# Designing a minibinder for an arginine-rich site

An arginine projects from a helix in the middle of this site, with more arginines nearby and a small patch of serine and valine beside it. The target is a Micrococcales protein of the precorrin-2 dehydrogenase/sirohydrochlorin ferrochelatase family, possibly a single domain of it.

Target sequence: MTTMLGVSLAGRDVLLVGGGSVTARRLRRFLADGAACRIVAPEVSAPVRELIARHGLAWTPRAVRRSDLEEAWLVHTATGDPAVDGAVAAWCDAAHVFCVNTSTATHGSARLAAETRADDVIVGVVSDAGADPRRSARVRDAVAGLLHEGRLPLRRRRAA

Starting binder, 64 residues in three helices: MSEKEEDMRLFVRDAFLEYAEKNGIDAKEKLDEFTDLTMEHLDEGNDNAMEKFVNKKAEEFLRR

Structure prediction before any mutation:
């Protein structure tokens, strides 16, 4: 069973474990949201290196250790090794830190929604039980189509 | 070009360049052609599954 939240990551410490194209994709999203990102991976791909240089990110060039989770509000793990990703997820559970585990959705405590944005509205799709990211992406695309065509009621957010 | 299409194209480019780097191949001149061909068949879904799909396509494309 899943509870959906809108979370503010601006200025908050987000640890990314792994340095490949999956990390690059999610790192771009977190940086756009203003997160204070740092990376732990023995090696990083060229796209991740470019993001590190552009944003002045901390990169620790080694395998992840349990102590690397200290101070993190969120951990995203995508090492290409399910055993490592699973260990990170288990460490996060013990430390009460939310973890996105890209190797096995059932071993992480958080999942990224398939999302679309229009003006100041975010629409996210996530499975309530289990994981079905292809269905989530397809549902999100249908909603995005309606938003793009102006078929949904979008208007400026009311002052609170 | 939609935000989804732009995001997926960046992912395909990143995964292709990563594959090429790991295999010691200079593939920058082929990046646009590869991306266009791969986008025709890529379905958004699990990140790891998409990466595997792109790697398979990169292997096939660079073998030629």
């Amino acid at each position: 069973m899943t509870t959906m939240l809108g979370v503010s990551l601006a200025g908050r410490d987000v640890l990314l474990v792994g340095g490949g194209s999956v990390t690059a994709r999610r790192l771009r999203r977190f940086l756009a949201d203003g997160a204070a990102c740092r990376i732990v991976a023995p090696e990083v791909s060229a796209p991740v290196r470019e993001l590190i240089a552009r944003h002045g990110l901390a990169w620790t060039p080694r395998a992840v250790r349990r102590s690397d989770l200290e101070e993190a509000w969120l951990v995203h793990t995508a090492t290409g090794d399910p055993a490592v990703d699973g260990a990170v997820a288990a460490w996060c559970d013990a430390a009460h830190v939310f973890c996105v585990n890209t190797s096995t959705a059932t071993h992480g405590s958080a999942r990224l929604a398939a999302e679309t944005r229009a003006d100041d509205v975010i629409v996210g799709v996530v499975s309530d039980a289990g994981a079905d990211p292809r269905r989530s992406a397809r549902v999100r695309d249908a909603v995005a189509g309606l938003l793009h065509e102006g078929r949904l009621p979008l208007r400026r957010r009311r002052a609170a | 070009m939609s935000e989804k299409e732009e995001d997926m194209r960046l992912f395909v480019r990143d995964a292709f360049l990563e594959y090429a780097e790991k295999n010691g191949i200079d593939a920058k001149e082929k990046l646009d052609e590869f991306t266009d061909l791969t986008m025709e068949h890529l379905d958004e879904g699990n990140d790891n599954a998409m990466e595997k799909f792109v790697n398979k396509k990169a292997e096939e494309f660079l073998r030629r």

All structures and binding outcomes here come from computation, not measurement.

That central arginine is target Arg25, which initially meets binder Asp7, Phe11, Glu44 and Asp47. Substitutions are always in the binder, and each variant is built on and compared with the reference, the best design so far.

## Asp7Gln + Leu10Glu + Glu18Leu

Problem: What follows when helix 1 loses two acids and gains another?

Solution: The variant is a much poorer predicted binder. Glu10 adds a salt bridge to target Arg28, but Gln7 loses the one to Arg25. Leu18 still touches target Gly20 but cannot keep the glutamate's hydrogen bonds to Ser21. The losses probably outweigh the gain.

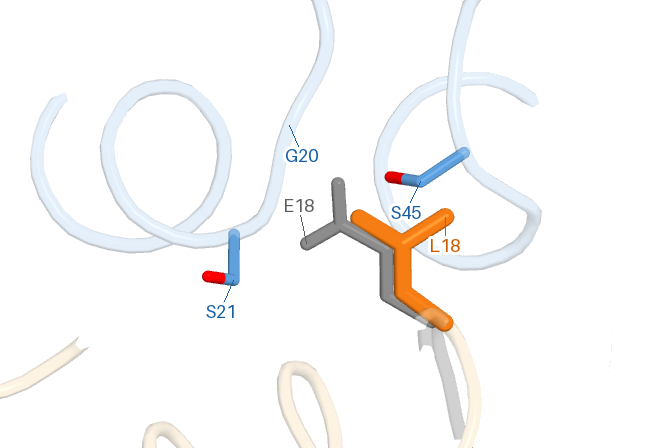
Glu18Leu near target Gly20, Ser21 and Ser45, with the old side chain gray, the new one orange and target residues blue. Each close-up shows one of several predicted models, with close polar atoms joined by dashes; the description keeps to bonds found in a majority of the models.

## Asp7Lys + Glu21Lys + Glu44Asp

Problem: How do two charge reversals and a shorter loop acid fare?

Solution: They are expected to hurt badly, and no reliable complex emerges. In the reference, Asp7 pairs with target Arg25, Glu21 with Arg49, and Glu44 with Arg25 and Arg140. Lysines would likely be repelled, and aspartate may fall short.

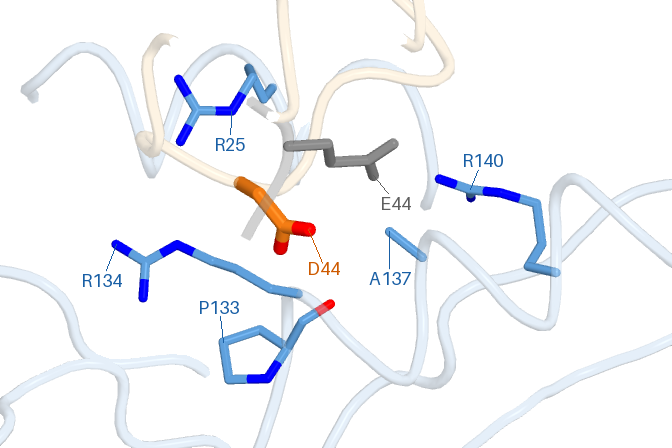
Glu44Asp with target Arg25, Ala137 and Arg140.

## Met8Leu + Ala49Glu

Problem: What do a leucine in helix 1 and an acid in helix 3 do?

Solution: The pair is predicted to improve binding and becomes the reference. Leu8, like the methionine, only grazes target Arg25. Glu49 forms a salt bridge with target Arg134 where alanine made no lasting contact, a plausible but unisolated source of the gain.

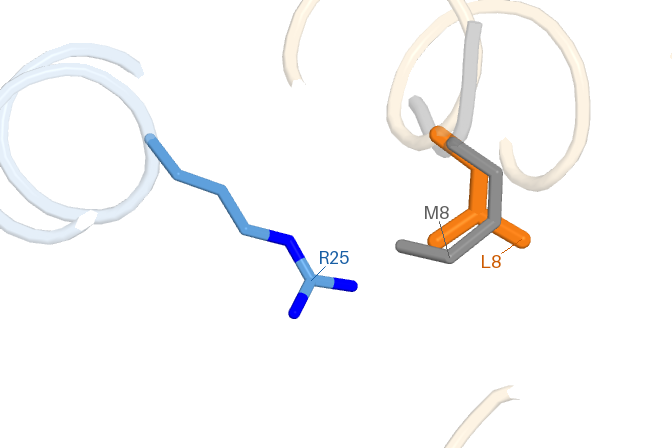
Met8Leu beside target Arg25.

## Lys4Ser + Glu21Val + Asp47Asn

Problem: What if three charged residues become neutral?

Solution: Predicted binding is severely impaired, with no dependable placement of the binder. Lys4 had paired with target Asp141, Glu21 with Arg49, and Asp47 with both Arg25 and Arg26. Asparagine keeps roughly the shape of aspartate, so charge may matter at position 47.

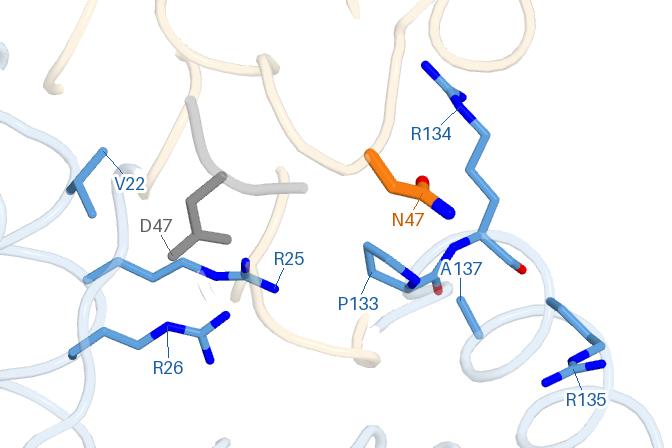
Asp47Asn, overlaid on the reference pose, near target Val22, Arg25 and Arg26.

## Phe11Tyr + Glu44Ile

Problem: How does an added hydroxyl combine with a hydrophobic loop residue?

Solution: This is a far poorer predicted binder, and its position is uncertain. Phe11 lies against target Ser21, Val22 and Arg25, where a hydroxyl may not fit. Isoleucine cannot reproduce the salt bridges of Glu44.

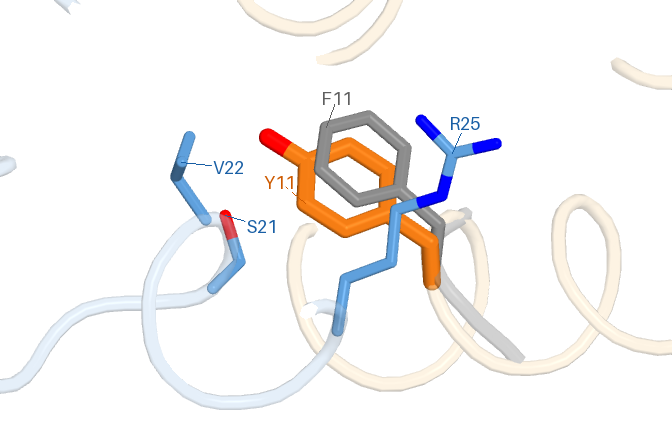
Phe11Tyr, overlaid on the reference pose, with target Ser21, Val22 and Arg25.

## Ala15Gly + Asn46Asp + Asp47Gln

Problem: What comes of a glycine in helix 1 and moving an acid back one position?

Solution: The combination is expected to hurt greatly and yields no trustworthy pose. Ala15 and Asn46 had only brushed the target. A new acid at 46 may be unable to replace Asp47 at target Arg25 and Arg26, and glycine may loosen the helix.

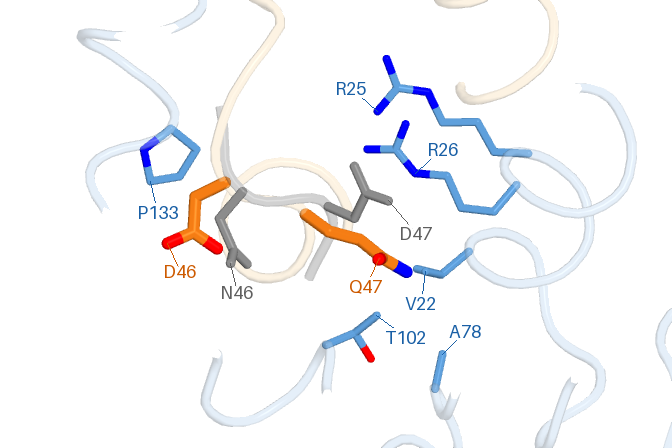
Asp47Gln and Asn46Asp, overlaid on the reference pose, near target Arg25, Arg26 and Thr102.

## Asp7Leu + Glu18Asp

Problem: What if one helix 1 acid turns hydrophobic and another shortens?

Solution: Predicted binding suffers greatly, and docking is unresolved. Leucine cannot supply the salt bridge from Asp7 to target Arg25. Asp18 keeps its charge but may not reach the backbone and side chain of target Ser21.

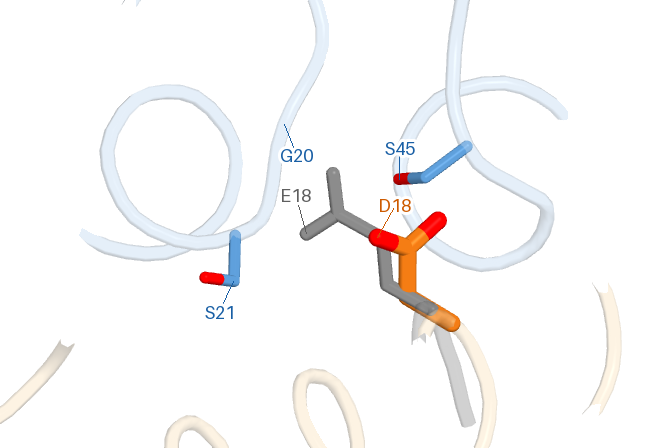
Glu18Asp, overlaid on the reference pose, with target Gly20, Ser21 and Ser45.

## Glu21Tyr + Glu44Gly + Asp47Glu

Problem: How does replacing two acids and lengthening a third turn out?

Solution: These changes are predicted to impair binding heavily, leaving no credible pose. Tyr21 and Gly44 remove charges that faced target arginines. Glu47 stays acidic but could overshoot the place aspartate fills beside target Val22.

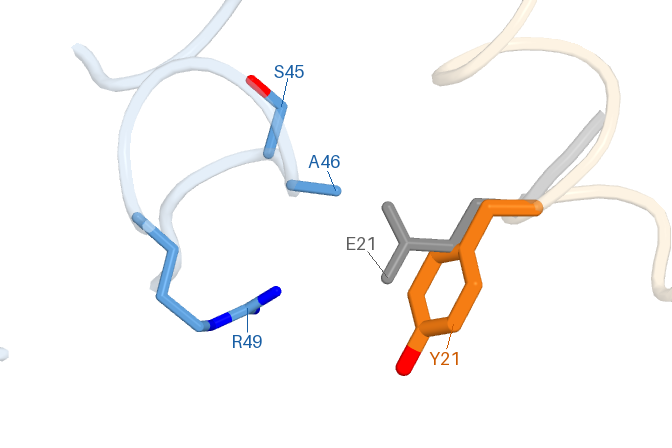
Glu21Tyr, overlaid on the reference pose, near target Ser45, Ala46 and Arg49.

## Lys4Asn + Asp43Pro + Asn48Leu

Problem: What is the effect of an amide in helix 1, a loop proline and a leucine in helix 3?

Solution: Predicted binding is about unchanged, and the reference stays. Asn4 gives up target Asp141, and Pro43 loses salt bridges to Arg134 and Arg138. Leu48 trades a hydrogen bond to the target's Thr102 backbone for packing on Ser103. Binder Glu18, Glu44 and Glu49 also lose polar contacts, so the contacts do not explain this tolerance.

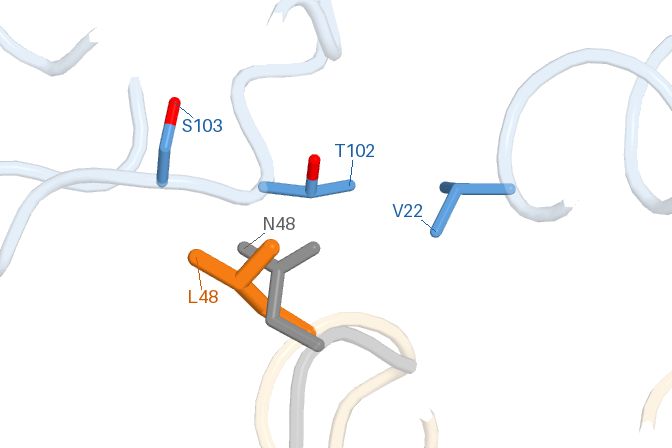
Asn48Leu near target Val22, Thr102 and Ser103.

## Asp14Met + Gly45Tyr

Problem: What happens with larger side chains in helix 1 and the loop?

Solution: The result is a much poorer predicted binder with no convincing pose. Methionine cannot keep the salt bridge from Asp14 to target Arg28. Gly45 sat just against target Pro133 and Arg134, where tyrosine might crowd the interface or strain the loop.

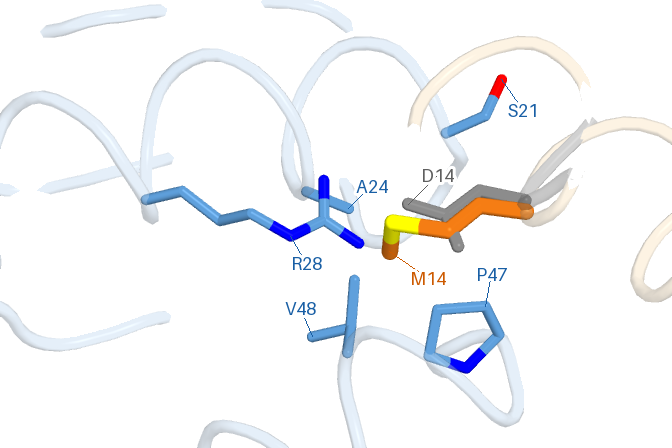
Asp14Met, overlaid on the reference pose, with target Ser21, Arg28 and Pro47.

## Leu10Pro + Glu49Gln

Problem: How does a proline in helix 1 fare alongside an amide in helix 3?

Solution: Little change in binding is expected, so the reference is kept. Pro10 only skims target Arg28, and Gln49 rests on Arg134 without a salt bridge. Binder Glu51 loses its hydrogen bond to target Ser21, while Glu3 gains bonds to target Thr116 and the Arg117 backbone, perhaps compensating.

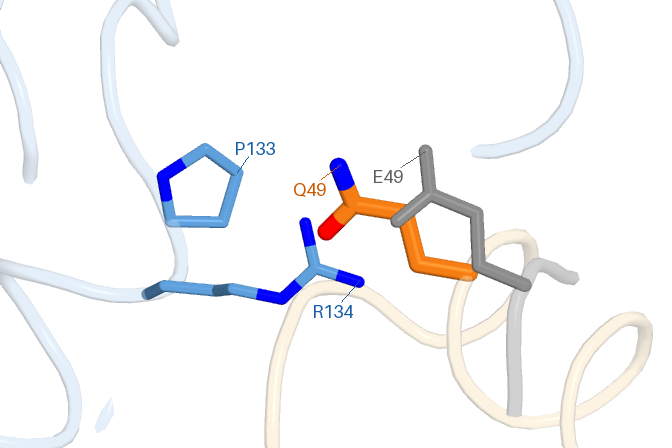
Glu49Gln with target Pro133 and Arg134.

## Ala27Val + Asn46Ser + Arg63Ser

Problem: What do two loop changes and a serine near the binder's end bring?

Solution: They are expected to help, and this variant takes over as the reference. Ser46 settles against target Pro133, which asparagine hardly touched; the smaller side chain may let the loop approach. Positions 27 and 63 make no steady target contact, though they could contribute indirectly.

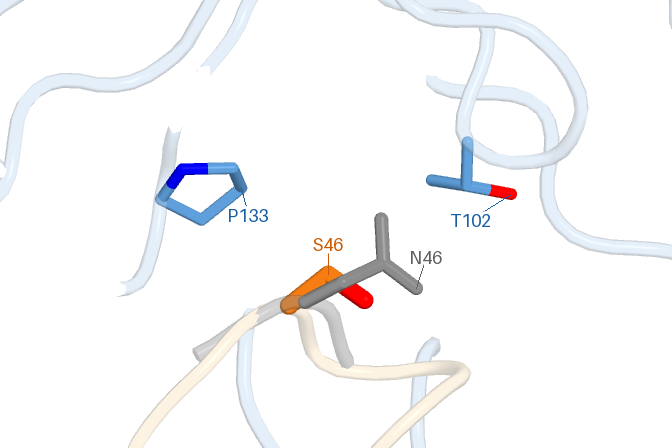
Asn46Ser near target Thr102 and Pro133.

## Phe11Trp + Leu17Tyr + Asp43Glu

Problem: What if three side chains grow?

Solution: Growth here is predicted to impair binding sharply, and no pose is reliable. Tryptophan may be too large for the patch at target Ser21, Val22 and Arg25, and tyrosine may sit badly on Pro47. Glu43 is a less likely cause, since proline was tolerated there.

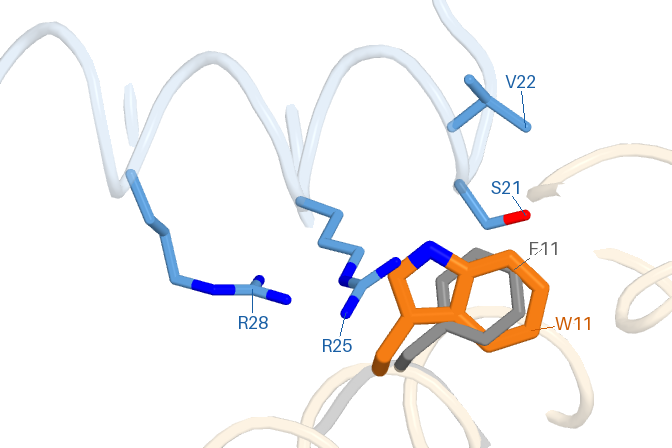
Phe11Trp, overlaid on the reference pose, with target Ser21, Val22, Arg25 and Arg28.

## Phe11Ser + Glu21Tyr

Problem: How does helix 1 respond to losing one ring and gaining another?

Solution: The variant is a far poorer predicted binder whose placement is in doubt. Serine would leave the surface under Phe11 largely uncovered. Tyr21 removes the acid that met target Arg49 and the Ala46 backbone, so either change could be responsible.

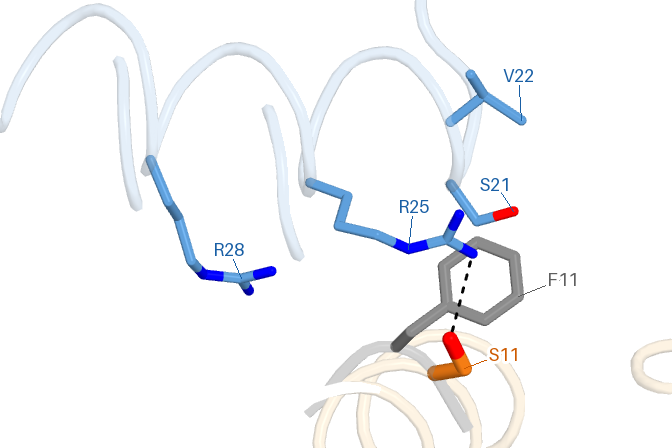
Phe11Ser with target Ser21, Val22, Arg25 and Arg28.

## Asp7Glu + Asp47Trp + Asn48Ile

Problem: What follows from a longer acid in helix 1 and two hydrophobic residues in helix 3?

Solution: A large loss of binding is predicted, without a dependable complex. Trp47 would put uncharged bulk against target Arg25 and Arg26. Glu7 may meet Arg25 less well, and Ile48 lacks the amide that bonded to the target's Thr102 backbone.

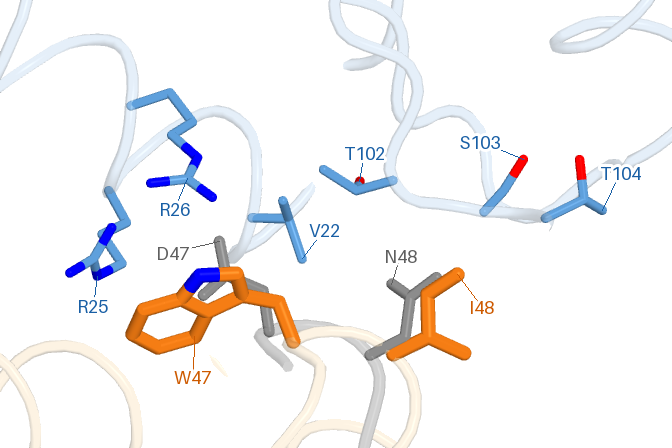
Asp47Trp and Asn48Ile near target Arg25, Arg26 and Thr102.

## Leu17Ile + Leu37Glu + Val54Ile

Problem: What does one substitution in each helix do?

Solution: This is a better predicted binder and becomes the reference. Ile17 lies on target Pro47 as leucine did, while positions 37 and 54 have no lasting target contact. The contacts do not explain the gain, which might arise within the binder's fold.

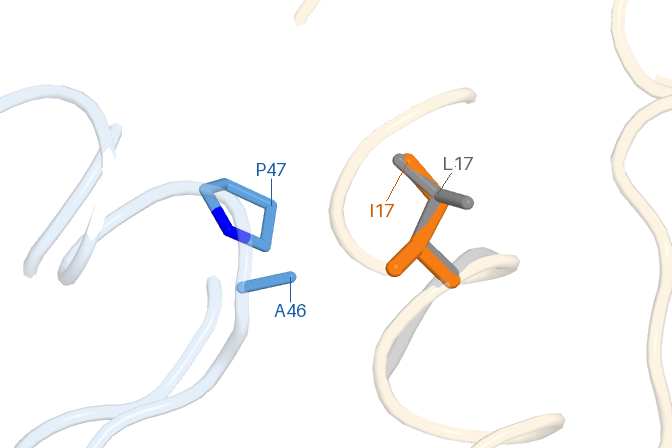
Leu17Ile beside target Ala46 and Pro47.

## Leu8Ile + Glu18His + Asp47Tyr

Problem: How do a leucine isomer and two rings in place of acids fare?

Solution: They are expected to hurt substantially, and the pose is uncertain. Leu8 was marginal to the interface. More probably, histidine fails to match Glu18 at target Ser21, or tyrosine fails to replace Asp47 at Arg25 and Arg26.

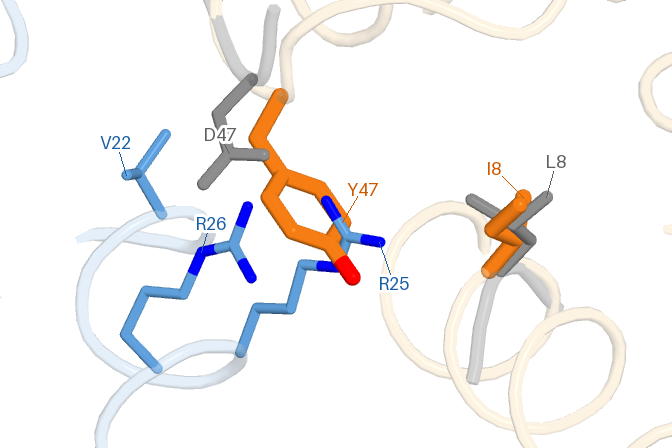
Asp47Tyr and Leu8Ile, overlaid on the reference pose, with target Val22, Arg25 and Arg26.

## Ala15Gly + Glu21Tyr + Glu49Lys

Problem: What comes of glycine and tyrosine in helix 1 with a charge reversal in helix 3?

Solution: Predicted binding is much poorer, with no clear docking. Lys49 would face the like-charged target Arg134, and Tyr21 may disrupt the hydrogen bond to the target's Ala46 backbone. Gly15 could again weaken the helix.

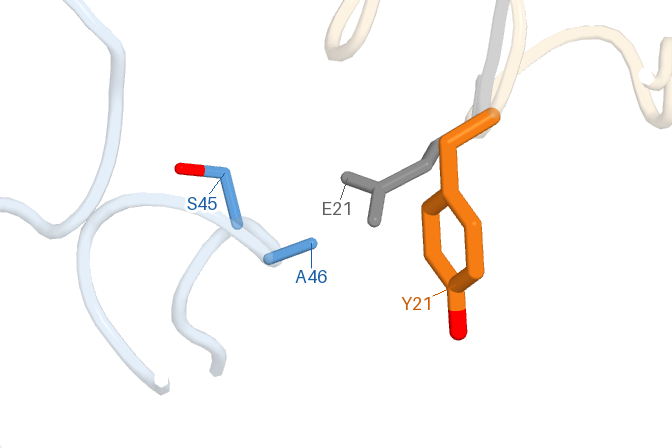
Glu21Tyr, overlaid on the reference pose, beside target Ser45 and Ala46.

## Glu18Gln + Asp43Thr + Asp47Gln

Problem: What if three acids become polar but uncharged?

Solution: The set is predicted to impair binding greatly and gives no reliable pose. All three can still hydrogen-bond, but Thr43 and Gln47 cannot form salt bridges with target arginines. Gln18 may also be a weaker partner for target Ser21.

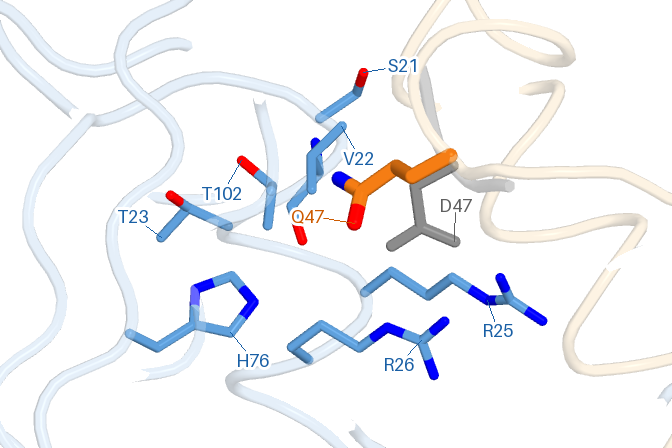
Asp47Gln, overlaid on the reference pose, near target Val22, Arg25 and Arg26.

## What the target wants from a binder

The best design carries Met8Leu + Leu17Ile + Ala27Val + Leu37Glu + Asn46Ser + Ala49Glu + Val54Ile + Arg63Ser. It is a far better predicted binder than the start, with a confidently modelled interface.

Final sequence: MSEKEEDLRLFVRDAFIEYAEKNGIDVKEKLDEFTDETMEHLDEGSDNEMEKFINKKAEEFLSR

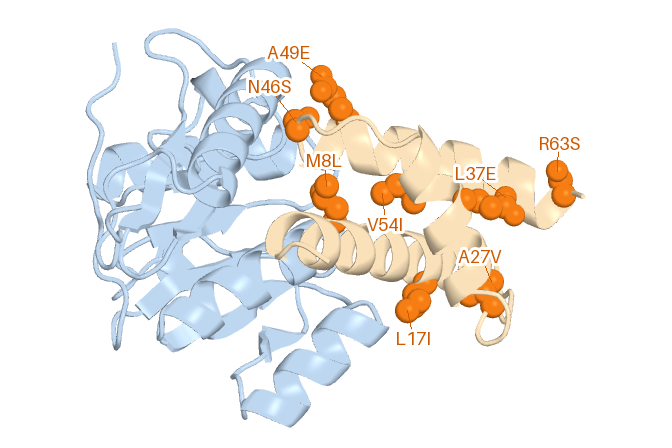
The final complex, with the target pale blue, the binder pale orange and side chains that differ from the start as orange spheres.

The predictions favor acids facing the target's arginines: binder Asp7 at Arg25, Asp14 at Arg28, Glu44 at Arg140, and Asp47 at Arg25 and Arg26. They also favor binder Glu18 and Glu21 as hydrogen-bond partners for target Ser21 and Ala46, and Phe11 on Ser21, Val22 and Arg25. Every variant altering these positions is a much poorer predicted binder, although substitutions always came in groups and none is individually proven responsible.

At the edges, the favored design has a small Ser46 on target Pro133, an aliphatic Ile17 on Pro47, and Glu49 at Arg134. Binder positions 4, 10, 43, 48 and 49 each accept some change. The predictions argue against lysines facing arginines, against replacing Phe11, and against neutralizing or resizing the central acids.